A leucine on a helix of the target, an ASCH domain-containing protein, is the landmark of this site, with side chains from both the first and third helices of a 74-residue minibinder gathered around it. The structures and binding effects described here all come from computation, and none has been measured.

Target sequence: MLTFPLKKEWYEKIKSGEKTIEYREIKPYWTRRISLTVLKYGEHHWDFDKKPHIFDNFPAPCIFRLGYTKERLEAWITKIEVVDGRDTDLHIDKPVYAIHITNVTEVKQ

Starting binder: MLKRILRKFRKRVKRAILREASAEVFKRLLREFKREYRRLKREHGVSEEEKREFERFAMVIARRILLVEVLEEQ

Here is the predicted structure of the unmutated complex.
């Protein structure tokens, strides 16, 4: 299951629904974890409409964690795509993963 | 039957992911998966449900190839 440790500002934005897309750099760590998620959950739906960098219509669970505390949110990933990183909260001049989330729920401790 | 083939290739794909294999490895796995499916279909036939299961997992492997190719382009 994908887990994203976040600083408080970003955590609160996801919790409130203000932020619905999480961005990550395209690096071996994230590529491996996304691939394992696609392997486990990506069989639910198959769509021949091919954009080679867009993975949609598969629900996969994920966790957002407030730093390294036990406080966390559960959510669902609906789409993963590759986008221009300049127009994201990462502000980097290269492609990044855009991870679309929905159904955010606070997990009680 | 197709369920056994799926189990075999899921393990092989997972192992290759964990070893950070190149896109070429996953392309080979996809070719082998398709070959085993064609043999099953020829020798025993396949149901429409089995055809859909094959197509779904073939797409899972193809998506891994795309993710690795994106990474390799960085």
């Amino acid at each position: 299951m994908l887990t994203f440790p976040l600083k408080k500002e970003w955590y609160e934005k996801i919790k409130s629904g203000e932020k619905t897309i999480e961005y990550r750099e395209i690096k071996p760590y994230w590529t491996r974890r996304i691939s394992l998620t696609v392997l486990k959950y990506g069989e639910h739906h198959w769509d021949f409409d091919k954009k080679p960098h867009i993975f949609d219509n598969f629900p996969a669970p994920c966790i957002f964690r407030l730093g390294y505390t036990k406080e966390r949110l559960e959510a669902w990933i609906t789409k993963i795509e590759v986008v221009d990183g300049r127009d994201t909260d990462l502000h980097i001049d290269k492609p990044v993963y855009a991870i679309h989330i929905t159904n955010v729920t606070e997990v009680k401790q | 039957m197709l369920k056994r083939i799926l189990r075999k290739f899921r393990k092989r794909v997972k192992r290759a992911i964990l070893r950070e294999a190149s896109a070429e490895v996953f392309k080979r796995l996809l070719r082998e998966f398709k070959r085993e499916y064609r043999r099953l279909k020829r020798e025993h036939g396949v149901s429409e449900e089995e055809k859909r299961e094959f197509e779904r997992f073939a797409m899972v492997i193809a998506r891994r190839i795309l993710l690795v190719e994106v990474l390799e382009e960085q």

That leucine is target Leu39. The binder's first helix lies against it and its neighbors, with binder Arg10 and Glu20 forming salt bridges to target Glu43 and Arg32. The third helix follows the same target helix and also reaches the surrounding loops. Each candidate is built from the best design so far, the incumbent, and compared with it.

The first candidate, p.Gln74Ile, is computed to be strongly unfavorable. Gln74, the binder's last residue, rests against target Ile26. With isoleucine there, the binder cannot be placed reliably on the target, so no contacts are available to explain the loss.

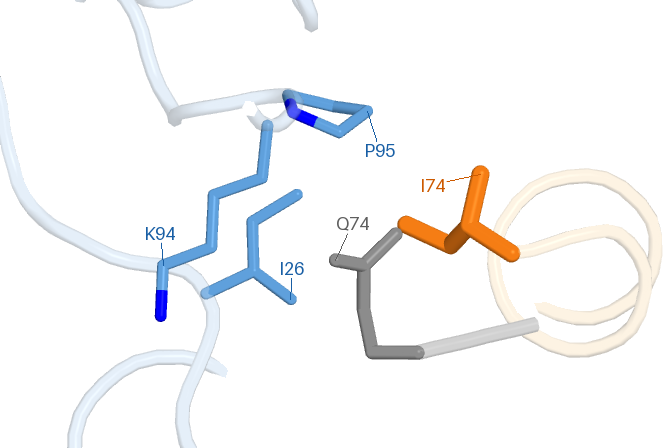
Close-up of p.Gln74Ile, with the old side chain gray, the new one orange and target Ile26, Lys94 and Pro95 blue. The close-ups each come from a single predicted structure, whose polar contacts are dashed; the text goes by what most predictions agree on, which may be fewer bonds.

With p.Leu71Trp, the design comes out far behind in the prediction. Binder Leu71, near the end of the third helix, nestles among target Ile26, Lys27, Pro28 and Thr31. The much larger indole may be awkward to accommodate, but this candidate yields no trustworthy complex in which to check.

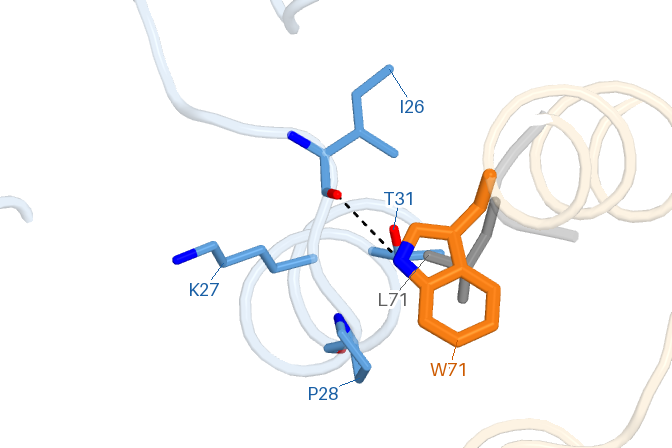
The p.Leu71Trp replacement beside target Ile26, Lys27, Pro28 and Thr31.

In the first helix, p.Ile17Asn is computed to be highly unfavorable. Binder Ile17 lies on target Ser35 and Leu36, whereas the asparagine version finds no dependable binding position. Covering a leucine with a polar amide is plausibly costly, since the amide gives up water for a surface that cannot hydrogen-bond.

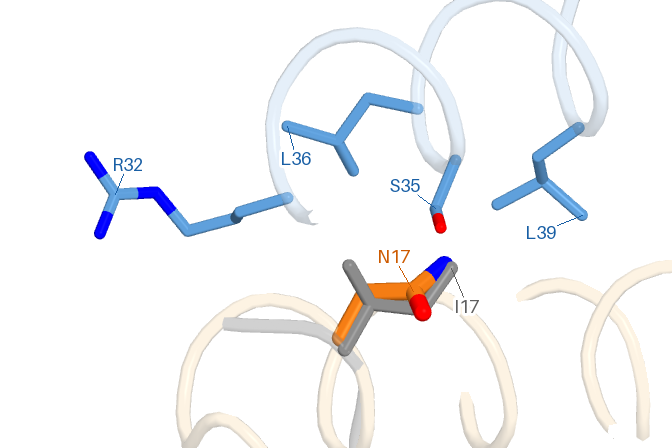
The p.Ile17Asn variant laid onto the earlier design's pose, with target Arg32, Ser35, Leu36 and Leu39.

The replacement p.Leu6Ile comes out ahead in the prediction and is carried forward. In the binder's first helix, Leu6 has no lasting target contact, and Ile6 only grazes target Glu43. One turn along, binder Arg10 gains packing against target Leu39, so the benefit may be indirect, arising from how the neighboring side chains settle.

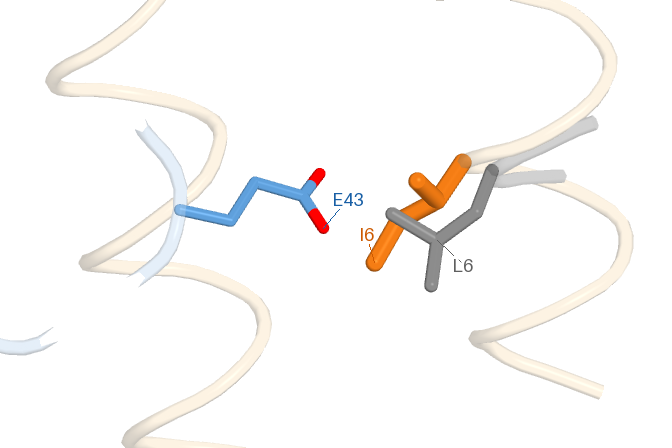
The p.Leu6Ile replacement near target Glu43.

Next, p.Leu71Asn is computed to be very unfavorable. The asparagine still touches target Ile26 and Thr31, even hydrogen-bonding to the threonine, but loses target Lys27 and Pro28. The new bond apparently does not repay the loss of leucine's broader nonpolar coverage.

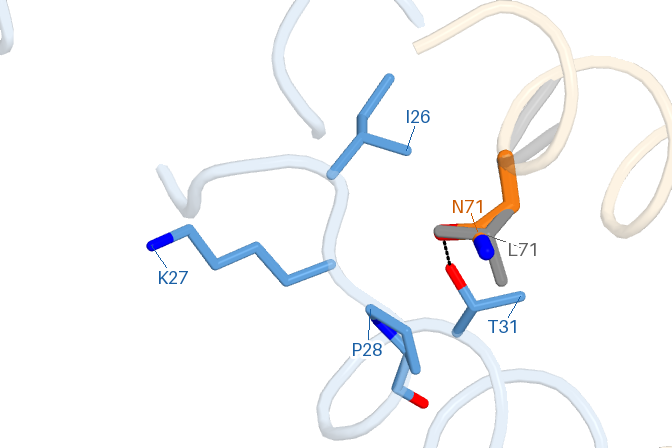
Target Ile26, Lys27, Pro28 and Thr31 around p.Leu71Asn.

In the third helix, p.Leu66Tyr is computed to be favorable and joins Ile6 in the incumbent. Binder Leu66 has no persistent contact in the preceding incumbent, while the tyrosine reaches target Pro52, His53, Phe55 and Val82. A broad aromatic face suits proline and other rings, which probably explains the gain. Meanwhile binder Met59 trades target Trp46 for Pro52, and binder Leu67 loses target Ile34.

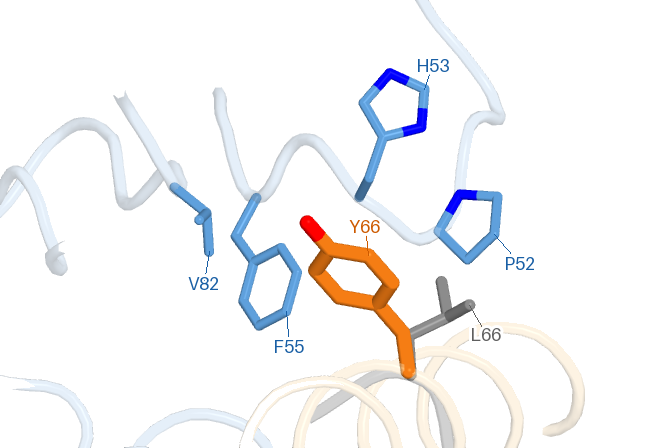
The p.Leu66Tyr replacement with target Pro52, His53, Phe55 and Val82.

One residue along, p.Leu67Trp comes out far behind in the prediction. Binder Leu67 sits against target Ser35, Phe55 and Tyr97. Tryptophan gives up the serine and adds target Ile34, Val38 and Ile80, but binder Leu18 parts from target Leu36, and binder Gln74 from target Ile26. Losses at such distant points suggest that the bulky ring changes how the whole binder sits.

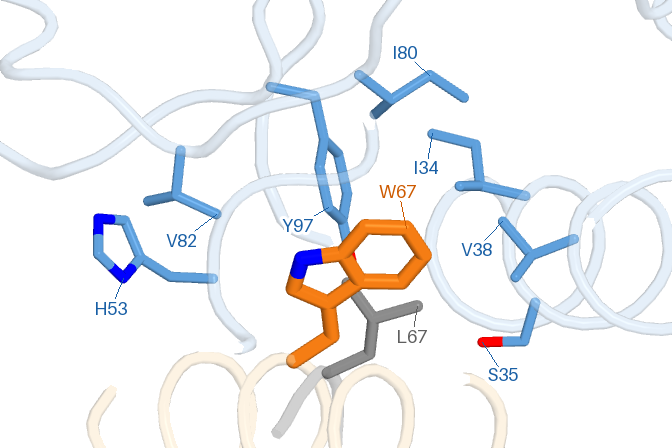
The p.Leu67Trp replacement among target Ile34, Ser35, Val38, Ile80 and Tyr97.

Together, p.Met59Gly and p.Arg64Ile come out ahead in the prediction, and both third-helix replacements are kept. Glycine surrenders the methionine's contacts with target Lys50, Lys51 and Pro52. Isoleucine loses the arginine's hydrogen bond to target Ser35 but stays against that residue and extends onto Val38 and Leu39. Binder Ile17, Val60 and Leu67 also pick up target Leu39, Val38 and Ile34, respectively. Closer nonpolar packing along the target helix is a reasonable explanation, though neither replacement can be credited alone.

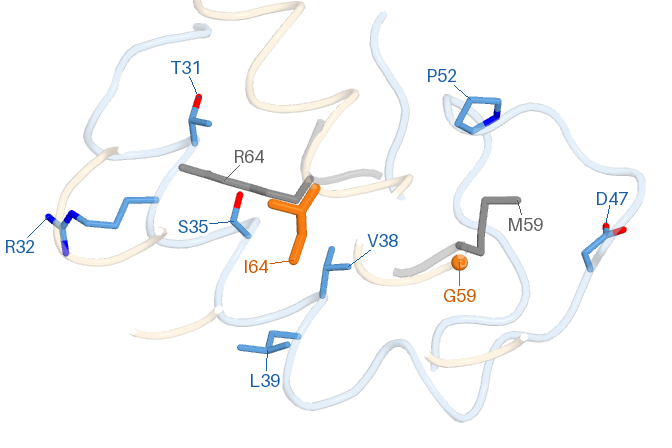
The p.Arg64Ile and p.Met59Gly replacements with target Ser35, Val38, Leu39, Asp47 and Pro52.

The pair p.Glu55Ile and p.Leu71Ile is computed to be unfavorable. Binder position 55, in the third helix, moves from target Phe48 to Trp46, while Ile71 retains the leucine's partners. Binder Arg63 and Leu67 both lose target Phe55, which may be the cost, but it is unclear which replacement is responsible.

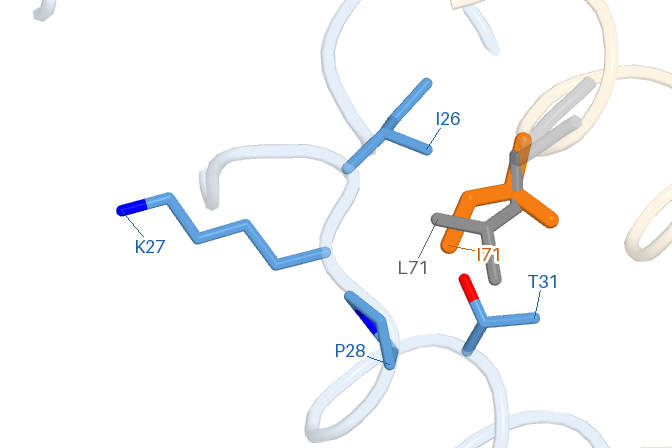
The p.Leu71Ile replacement beside target Ile26, Lys27, Pro28 and Thr31.

Combining p.Lys14Leu with p.Glu55Tyr leaves the prediction about level, so the incumbent stays. In the binder's first helix, Leu14 lies on target Leu39 as the lysine does. Binder Tyr55 exchanges the glutamate's contact with target Phe48 for a hydrogen bond between its backbone and that of target Trp46. Possibly offsetting this, binder Phe57 and Ile64 lose target Leu39, and binder Arg63 loses target Pro52.

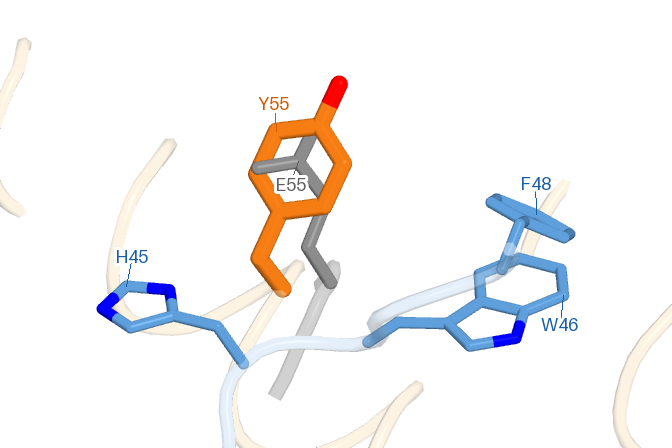
Target His45, Trp46 and Phe48 near p.Glu55Tyr.

The candidate with p.Ile17Val and p.Arg56Met is computed to be roughly neutral and is not retained. The smaller valine keeps target Arg32, Ser35 and Leu36 but no longer reaches Leu39. In the third helix, binder position 56 switches from target Trp46 to Glu43. Set beside the asparagine result, this suggests that nonpolar character matters more than exact size at binder position 17.

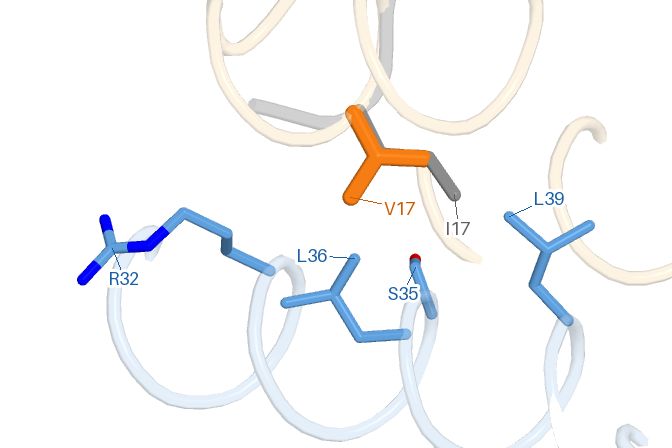
The p.Ile17Val replacement with target Arg32, Ser35, Leu36 and Leu39.

With p.Arg63Pro and p.Val68Ala, the design comes out about even in the prediction, and the incumbent stands. Binder Arg63 lies against target Pro52 and Phe55 and hydrogen-bonds to the backbone of target Ile54; proline instead meets target Val38 and Phe48. Binder Ala68 drops the valine's faint contact with target Thr31. Proline usually strains a helix, and the contacts do not explain why it is tolerated here.

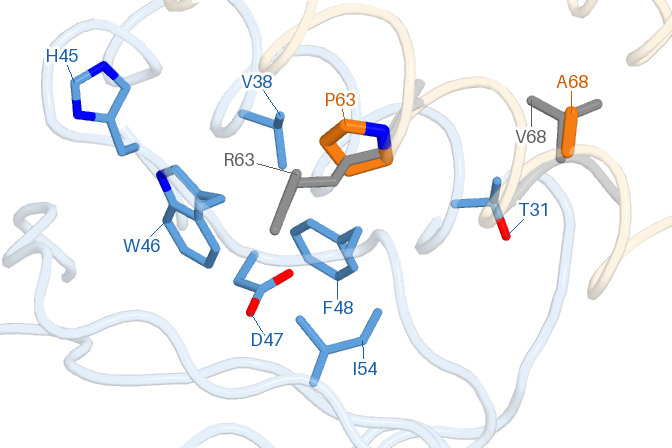
The p.Arg63Pro and p.Val68Ala replacements with target Thr31, Val38, Phe48 and Ile54.

Pairing p.Leu67His with p.Gln74Leu is computed to be unfavorable. Binder Leu67 touches target Ile34, Ser35, Phe55 and Tyr97, of which histidine keeps only Ile34. Binder Leu74 holds target Ile26 and adds Pro95, while binder Arg63, Ile64 and Tyr66 each lose some packing. A polar ring seems poorly matched to the largely hydrophobic pocket, although the terminal replacement may contribute too.

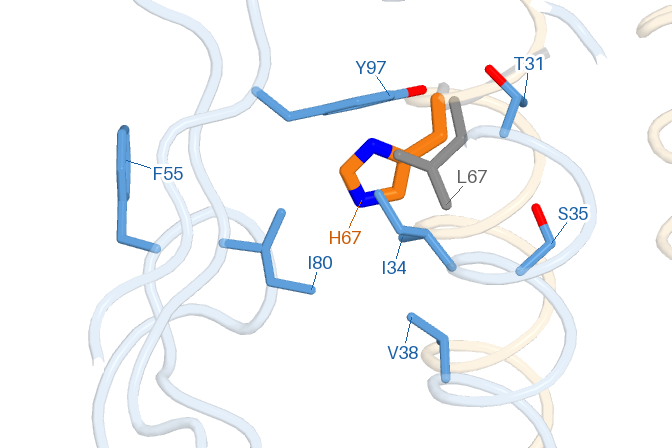
The p.Leu67His replacement among target Ile34, Ser35, Phe55 and Tyr97.

On its own, p.Gln74Tyr comes out behind in the prediction. The tyrosine abandons the glutamine's contact with target Ile26 and merely brushes target Pro95. The ring seems to find little surface to lie on at this edge of the site.

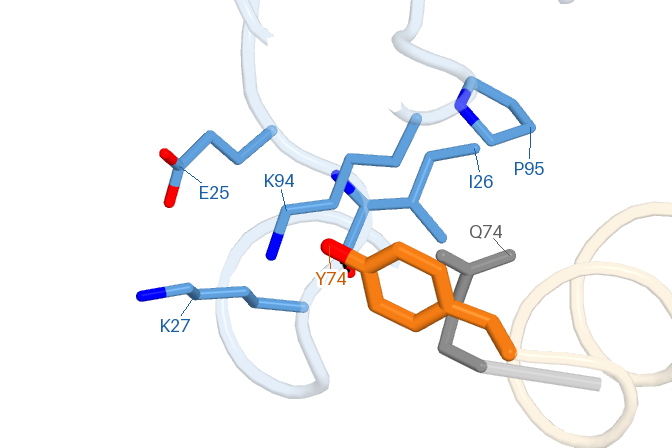
Target Ile26, Lys27, Lys94 and Pro95 around p.Gln74Tyr.

The replacement p.Ile64Tyr is computed to be strongly unfavorable. Tyrosine keeps target Ser35 and Leu39 and hydrogen-bonds to their backbones, but loses the isoleucine's contact with target Val38. Binder Val60 also loses that valine, and binder Val13 and Phe57 lose target Leu39. The long ring probably props apart helices that otherwise pack closely.

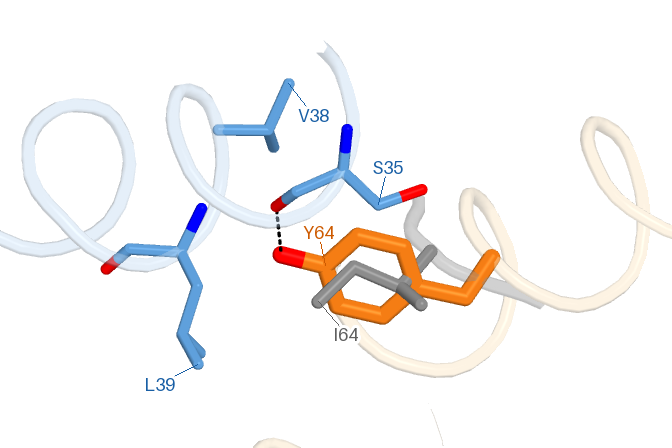
The p.Ile64Tyr replacement against target Ser35, Val38 and Leu39.

A candidate carrying p.Tyr66Leu and p.Leu71Trp comes out behind in the prediction. Returning to leucine at binder position 66 preserves contact with target Pro52 and Phe55 but forfeits His53 and Val82. In this background, binder Trp71 does find a place, with the same partners as Leu71. The result fits the earlier preference for tyrosine, though the two effects cannot be separated.

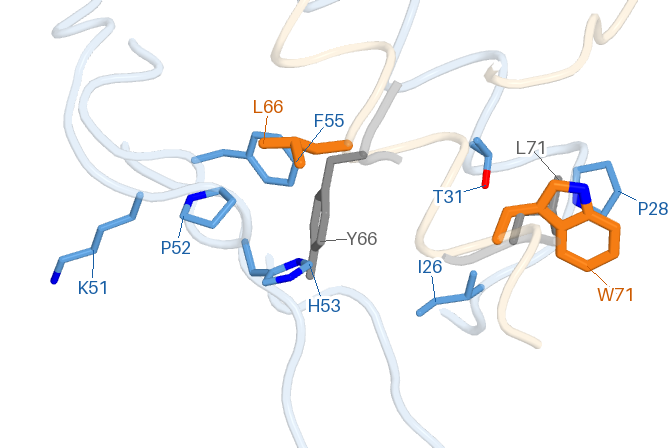
The p.Leu71Trp and p.Tyr66Leu replacements with target Ile26, Pro28, Thr31, Pro52, His53 and Phe55.

Made together, p.Glu55Phe and p.Tyr66Ile are computed to be unfavorable. The new phenylalanine only skims target Phe48, the glutamate's partner, and binder Ile66 maintains none of the tyrosine's contacts. Binder Arg63 and Leu67 shift from target Phe55 to Ile54, the arginine also hydrogen-bonding to the backbone of target His53. This rearrangement apparently cannot make up for the lost packing.

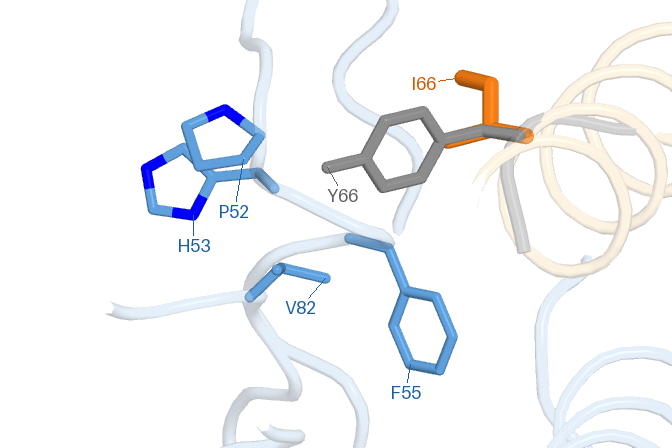
The p.Tyr66Ile replacement near target Pro52, His53, Phe55 and Val82.

For p.Leu67Met, the prediction is essentially unchanged, and the incumbent remains. Methionine keeps target Ile34, Ser35, Phe55 and Tyr97 and adds Val38. Elsewhere, binder Glu20 gains packing with target Arg32, while binder Ile64 loses target Leu39. A flexible nonpolar chain appears to fit this pocket about as well as leucine.

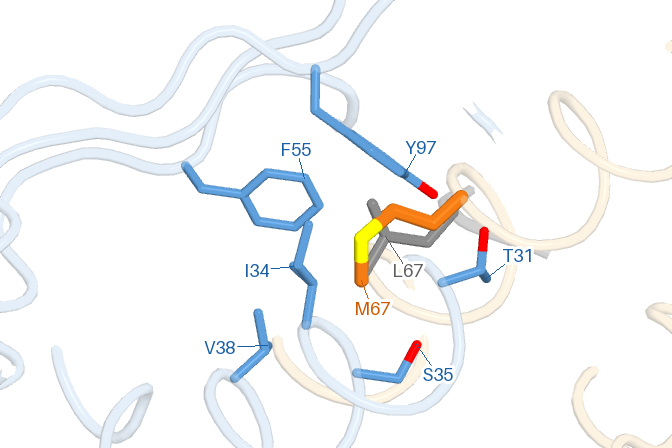
The p.Leu67Met replacement among target Ile34, Ser35, Val38, Phe55 and Tyr97.

The best design overall carries p.Leu6Ile, p.Met59Gly, p.Arg64Ile and p.Leu66Tyr. It comes out far ahead of the start in the prediction, with a confidently modelled interface.

Final binder: MLKRIIRKFRKRVKRAILREASAEVFKRLLREFKREYRRLKREHGVSEEEKREFERFAGVIARIIYLVEVLEEQ

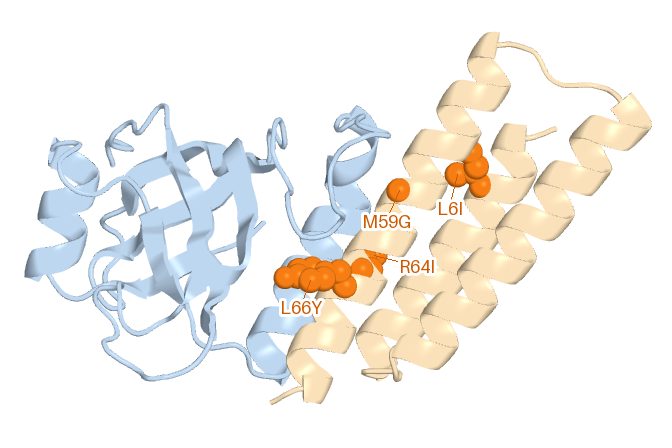
The whole final complex, with the target pale blue, the binder pale orange and side chains that differ from the start as orange spheres.

Against this target, the predictions favor compact nonpolar side chains along the target helix from Ser35 to Leu39. That means isoleucine at binder position 64, tested alongside Gly59, and isoleucine or perhaps valine at 17, with binder Val60 packing nearby and Ile6 helping at the margin. The flanking salt bridges from binder Arg10 and Glu20 persist, though their value is untested. Farther along the binder, the preference is for tyrosine at 66 against target Pro52, His53, Phe55 and Val82, leucine or methionine at 67 beside target Phe55 and Tyr97, and leucine at 71 and glutamine at 74 against target Ile26.

Binder positions 14, 56, 63 and 68 look more permissive, on the evidence of paired replacements only. The predictions disfavor large rings at binder positions 64, 67 and 71, asparagine at 17 or 71, and isoleucine or tyrosine at 74. They favor keeping the close nonpolar fit across both binder helices over gaining a local contact or hydrogen bond at its expense.